A minibinder against the phosphocarrier protein HPr

The surface that this binder covers on HPr, a bacterial protein that relays phosphate during sugar uptake, is formed mainly by two neighbouring helical segments and the loops leading into them. It mixes exposed hydrocarbon side chains with polar groups. All structures and binding changes described here were computed, and none was measured.

Target sequence: MVSKELVLTNAQGFHMRPASVFATAMGKYSCDVTIKFNGNQYNAKSLLNIIAACIKCGSDIEIVCDGADENEALAEATQLIESGLGE

Starting binder, 90 residues: SDFPPDVSEAELRRFLRFLIRRVQPEVDRVFLAYLRENADGPYAESLRRDPAFRRLVARVQRDMAGVFSPAKVRALFDAHLRRTLPPAPQ

Folding the sequences together gives this model.
């Protein structure tokens, strides 16, 4: 299990378009990918889960990956969030 | 025409929990397919007209009968979309 704390910088938060980019990218990994935010946990492979979290611009989140390809998943998750998820 | 019902945070949370528990794969499929086909979107008005989305709303209205009225379910979807989609471009 590996994890990293990141800051979401998207001006409109983790809304439907960046959430779709993230969920689609994480869906190719076999490991569990979880977003921790405000004491709650959200399945990062599900668009509905991510947008239900209502993560706003500037929020601190934790990405947790647990499984065989956890290092690869965390590396891509980090790159996607730090690059602005296509925005 | 009728005013949409008021939506509270508690009602929206209950609604989203239902979506996650009962219809998450269908919701994800409908929204992801819409986003793939609408590169400049998503937009609440155009998603609302999407046939697959309208079928999803109708299914949820039926499955939540006795919990929320059909109008309330539409208002809850609208509240969720307003929170998660940018407005349409000019």

In the starting model, the binder's first helix lay across target Met16, Ser20, Ser46, Leu47, Leu48, Asn49, Ile51 and Ala52. The following loop met target Arg17, and the fourth helix reached target Met16 and Ile51. Each variant was made from, and compared with, the best design so far, called the template. Replacements always refer to the binder.

Gln24Arg, in the first helix, was predicted to weaken binding greatly. The glutamine had hydrogen-bonded to target Ser46 and Asn49 and rested against Ser46 and Leu48. With arginine, the complex could not be modelled reliably. A long, charged side chain may be ill suited to a place where a compact amide both donates and accepts hydrogen bonds.

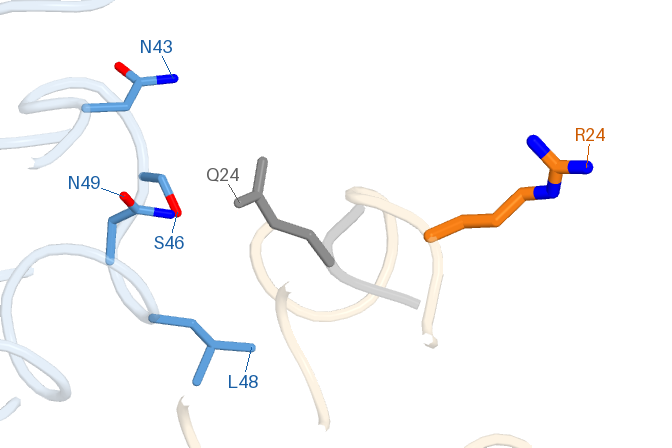
Gln24Arg near target Ser46, Leu48 and Asn49, with the old side chain gray, the new one orange and target residues blue. The close-ups each come from a single predicted structure, whose polar contacts are dashed; a bond that most other predictions lack is treated as absent in the text.

Phe31Tyr/His80Tyr gave a poorer predicted binder. Tyr31 kept the phenylalanine's contacts with target Met16, Leu47 and Ile51, while Tyr80, in the fourth helix, touched Leu48 as well as Ile51. Binder Pro86 also reached target His15. Placing hydroxyl groups among nonpolar side chains may have outweighed the added contact, although neither replacement can be blamed individually.

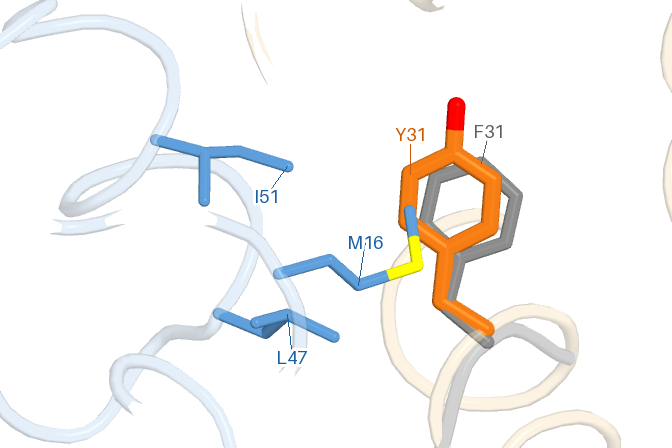
Phe31Tyr with target Met16, Leu47 and Ile51.

With His80Leu, computed binding went up sharply. Leucine lay against target Ile51, as histidine had, and binder Gln24 lost its hydrogen bond to target Ser46. The gain therefore probably came from better chemical matching: an aliphatic side chain can cover isoleucine without the cost of stripping water from a polar ring. This variant became the template.

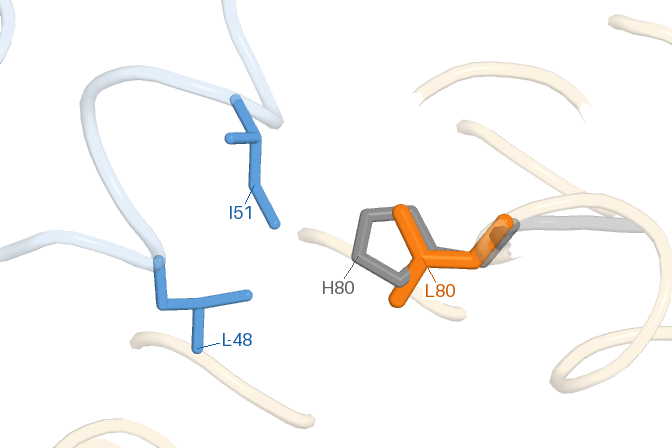
His80Leu beside target Leu48 and Ile51.

Leu32Phe/Leu80Phe was predicted to diminish binding. In the first helix, Phe32 added target Ala23 to the leucine's partners, Ser20 and Leu47, while Phe80 added Leu48 to Ile51. Elsewhere, binder Asp28 lost its packing against target Leu47, and the backbone of binder Asn38 lost a hydrogen bond to target Arg17. One or both rings may have disturbed the surrounding fit.

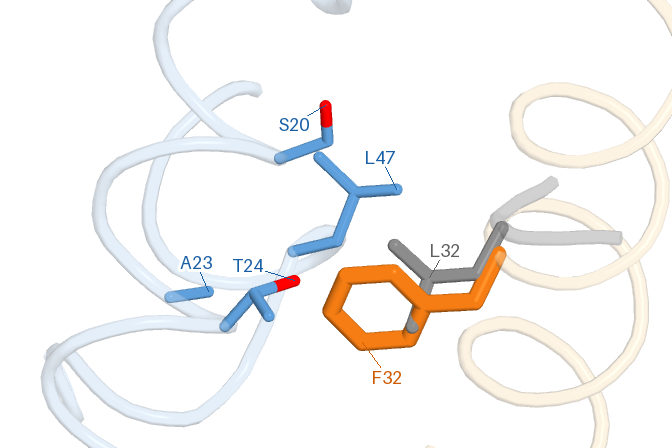
Leu32Phe with target Ser20, Ala23, Thr24 and Leu47.

Gln24Arg, made on the Leu80 template, lowered computed binding. Arginine still lay against target Ser46 and Leu48 but did not reproduce the glutamine's hydrogen bond to Asn49, and binder Leu80 drew away from target Ile51. Occupying the same place was apparently no substitute for the amide's polar contact.

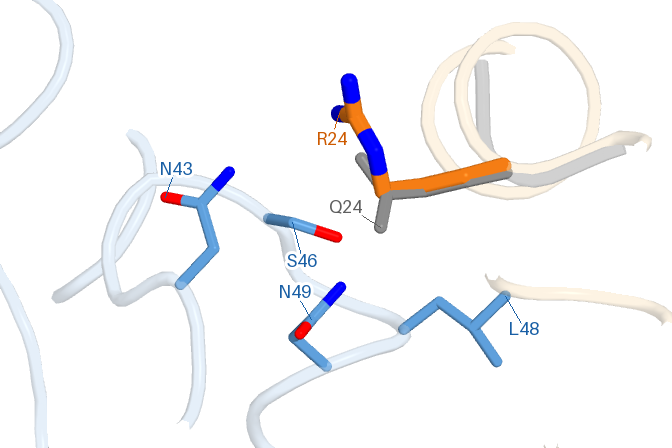
Gln24Arg among target Asn43, Ser46, Leu48 and Asn49.

Leu81Trp, in the fourth helix, produced a much poorer predicted binder. Leucine had only grazed target Met16, whereas tryptophan pressed against it, and binder Pro86 picked up target Gln12. However, binder Phe31 lost target Ile51, suggesting that the bulky indole gained contact at the edge by unsettling the centre.

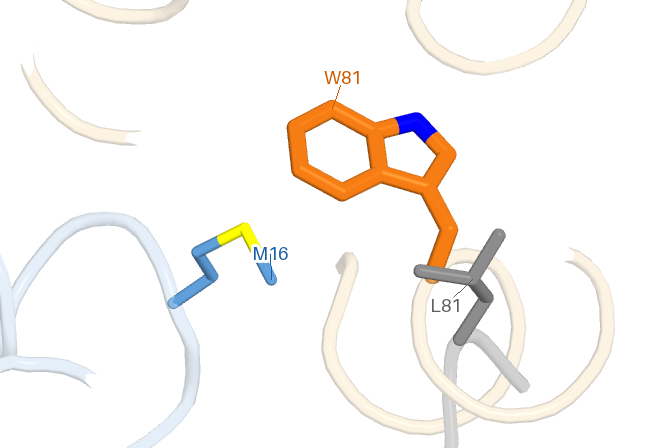
Leu81Trp next to target Met16.

Leu32Tyr was predicted to weaken binding. Tyrosine met the same target residues as leucine, Ser20 and Leu47, so the contacts offer no clear explanation. Together with the earlier Phe32 variant, it hinted that a flat ring fits here less well than a branched aliphatic chain.

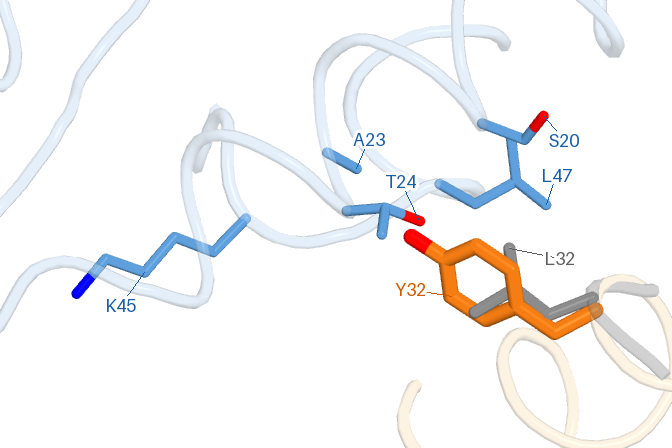
Leu32Tyr with target Ser20, Ala23, Thr24, Lys45 and Leu47.

Thr84Asn, at the end of the fourth helix, was predicted to strengthen binding. Both residues formed a backbone-to-backbone hydrogen bond with target Met16 and nestled against Met16 and Ile51. The contacts thus leave the gain unexplained, but asparagine is often comfortable at helix ends and may have supported the required backbone shape better than β-branched threonine. Asn84 was carried forward.

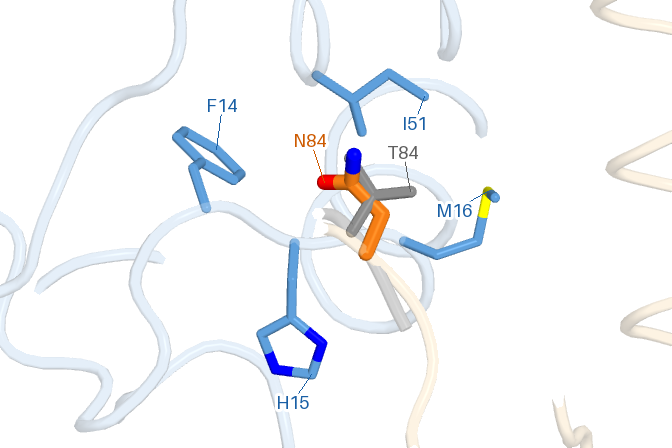
Thr84Asn near target Phe14, His15, Met16 and Ile51.

On the template carrying Leu80 and Asn84, Gln24Arg gave a poorer predicted binder. The hydrogen bond to target Asn49 disappeared again, although contact with Ser46 and Leu48 survived. This time it was binder Phe31 that parted from target Ile51. The preference for glutamine had held across different backgrounds.

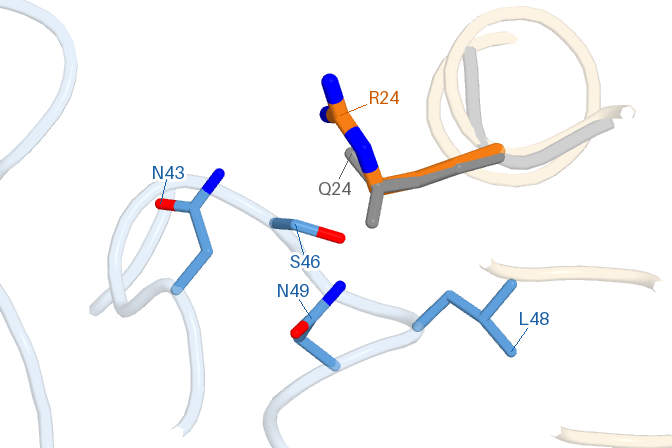
Gln24Arg beside target Ser46, Leu48 and Asn49.

With Leu35Arg/Leu81Ile, computed binding fell steeply. Leu35, in the first helix, had covered target Met16; arginine instead touched and hydrogen-bonded to Ser20. Ile81 lacked even the leucine's light contact with Met16. Binder Pro86 gained target His15, but binder Ile20 and Phe31 lost target Asn49 and Ile51, respectively. An exposed hydrogen bond was probably poor compensation for uncovering the methionine, though the replacements were not tested separately.

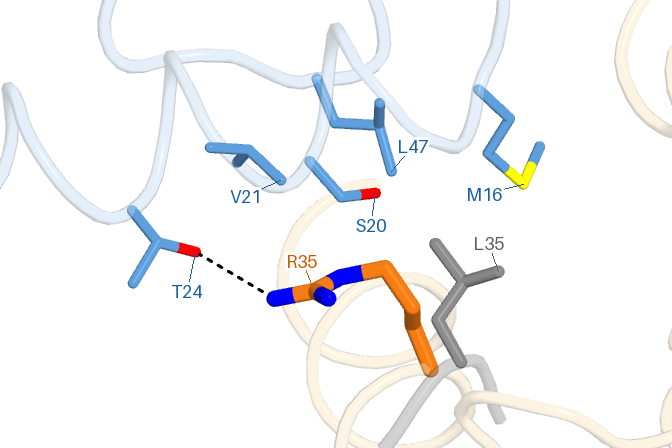
Leu35Arg with target Met16, Ser20, Val21, Thr24 and Leu47.

Asp28Trp, in the first helix, was predicted to diminish binding severely. The aspartate had hydrogen-bonded to target Ser46 and to the backbone of Leu47 and Leu48. Backbone NH groups at the start of a helix lack partners within it, making them a natural site for a carboxylate. Tryptophan is far larger and cannot accept these bonds, which may be why no dependable binding arrangement emerged.

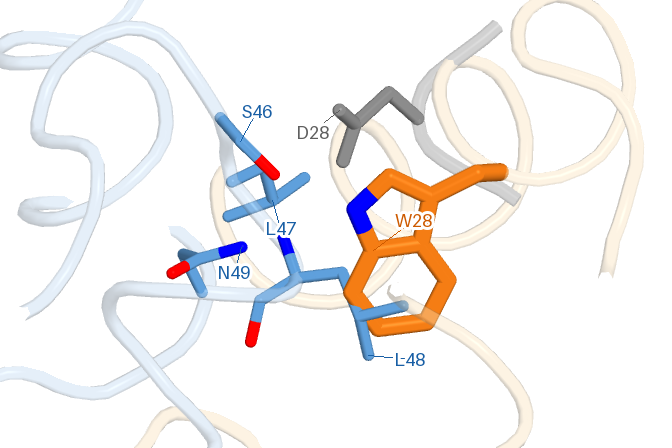
Asp28Trp laid onto the earlier design's pose, with target Ser46, Leu47, Leu48 and Asn49.

Phe31Met made computed binding go down. Methionine retained target Met16 and Leu47 but did not engage Ile51. Being nonpolar was apparently insufficient here, and the broad, rigid phenyl ring seemed better able to span the patch.

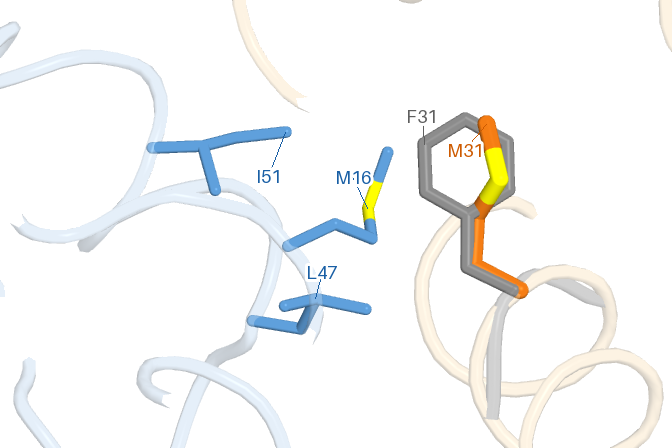
Phe31Met facing target Met16, Leu47 and Ile51.

Asp28Pro was a far poorer predicted binder. Its placement on the target was uncertain, and proline has no side-chain group to replace the aspartate's hydrogen bonds to target Ser46, Leu47 and Leu48. It may also have distorted the binder's helix.

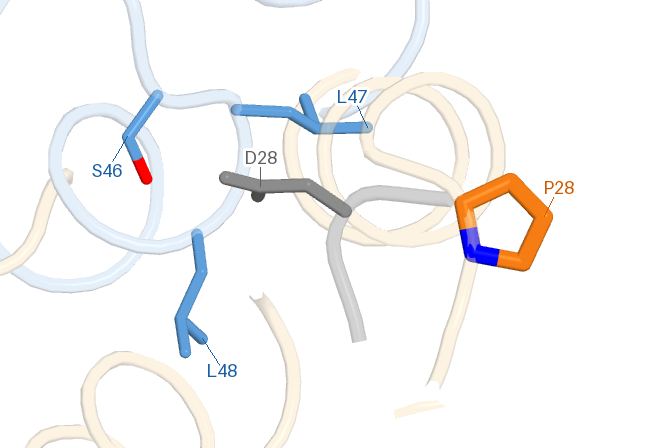
Asp28Pro laid onto the earlier design's pose, with target Ser46, Leu47 and Leu48.

Val23Phe/Tyr43Asn was predicted to boost binding. Neither position 23, in the first helix, nor position 43, in the following loop, touched the target consistently before or after, and binder Gln24 lost its contact with target Leu48. An indirect effect on the binder's own shape is possible, but the contacts do not account for the gain or assign it to either replacement. Both entered the template.

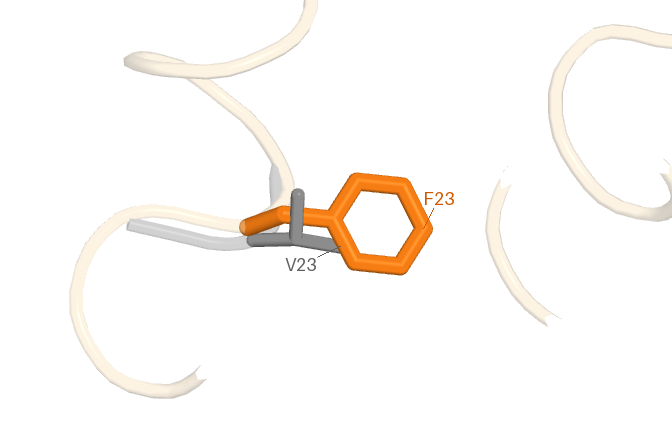
Val23Phe, with no target residue close enough to be drawn.

Asp28Val/Phe31Met was predicted to weaken binding drastically. No trustworthy model of the complex resulted. Valine removed the carboxylate that had bonded to target Ser46, Leu47 and Leu48, and methionine removed the ring spanning Met16, Leu47 and Ile51. Phe31Met alone had been less damaging on an earlier template, suggesting that losing the aspartate mattered considerably.

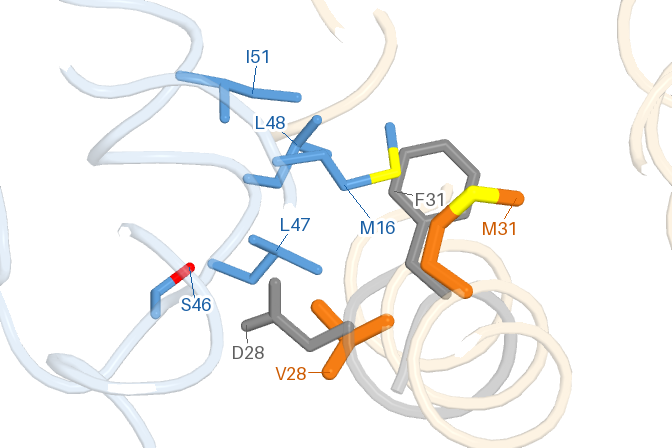
Asp28Val/Phe31Met with target Met16, Ser46, Leu47, Leu48 and Ile51.

Ala39Gly, in the loop after the first helix, left predicted binding essentially unchanged. Its hydrogen bond to target Arg17 came from the backbone and persisted with glycine, so the methyl group appeared dispensable. The template kept alanine.

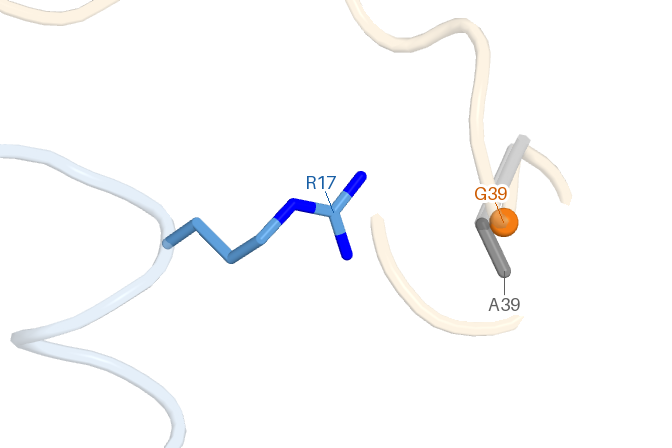
Ala39Gly beside target Arg17.

With Leu19Val, in the first helix, computed binding stayed about level. Leucine had rested on target Leu48, which the shorter valine merely brushed. That contact seemed to contribute little, perhaps because binder Ile20 and Val27 also covered Leu48. Leu19 was retained.

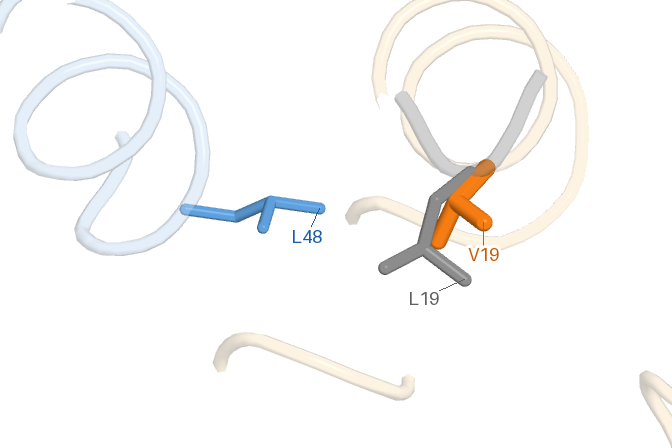
Leu19Val beside target Leu48.

Asn84Ile was predicted to diminish binding. Isoleucine preserved the backbone hydrogen bond with target Met16 and the packing against Met16 and Ile51. The binder's own Leu47 gained contact with target Met16, but binder Leu80 lost target Ile51. Isoleucine is β-branched like threonine, and both fared worse than asparagine, consistent with local shape mattering more here than hydrophobicity.

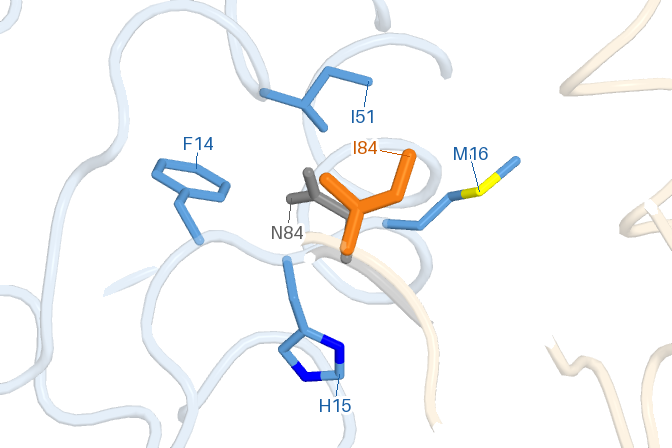
Asn84Ile with target Phe14, His15, Met16 and Ile51.

The best design was Val23Phe/Tyr43Asn/His80Leu/Thr84Asn, a much better predicted binder than the starting protein, with a confidently modelled interface.

Final sequence: SDFPPDVSEAELRRFLRFLIRRFQPEVDRVFLAYLRENADGPNAESLRRDPAFRRLVARVQRDMAGVFSPAKVRALFDALLRRNLPPAPQ

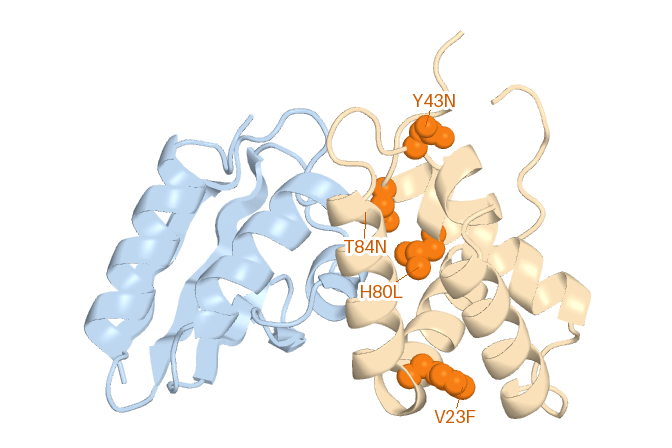
The final complex, with the target pale blue, the binder pale orange and side chains that differ from the start shown as orange spheres.

Against HPr, the predictions favored a polar anchor beside a closely fitted nonpolar patch. The anchor was binder Asp28, whose carboxylate engaged target Ser46 and the backbone of Leu47 and Leu48, supported by the amide of binder Gln24 at target Asn49. The patch of target Met16, Leu47 and Ile51 was best served by phenylalanine at binder position 31 and leucines at 32, 35 and 80, although Leu35 was changed only in a pair. Asparagine was preferred at 84, where the backbone bonded to target Met16. Positions 19 and 39 tolerated smaller residues, and Phe23 with Asn43 helped without contacting the target steadily.

The predictions disfavored removing the carboxylate at 28, placing arginine at 24, β-branching at 84, and new aromatic rings at 32, 80 or 81. Extra contact at the rim did not pay when the binder's hold on target Ile51 loosened.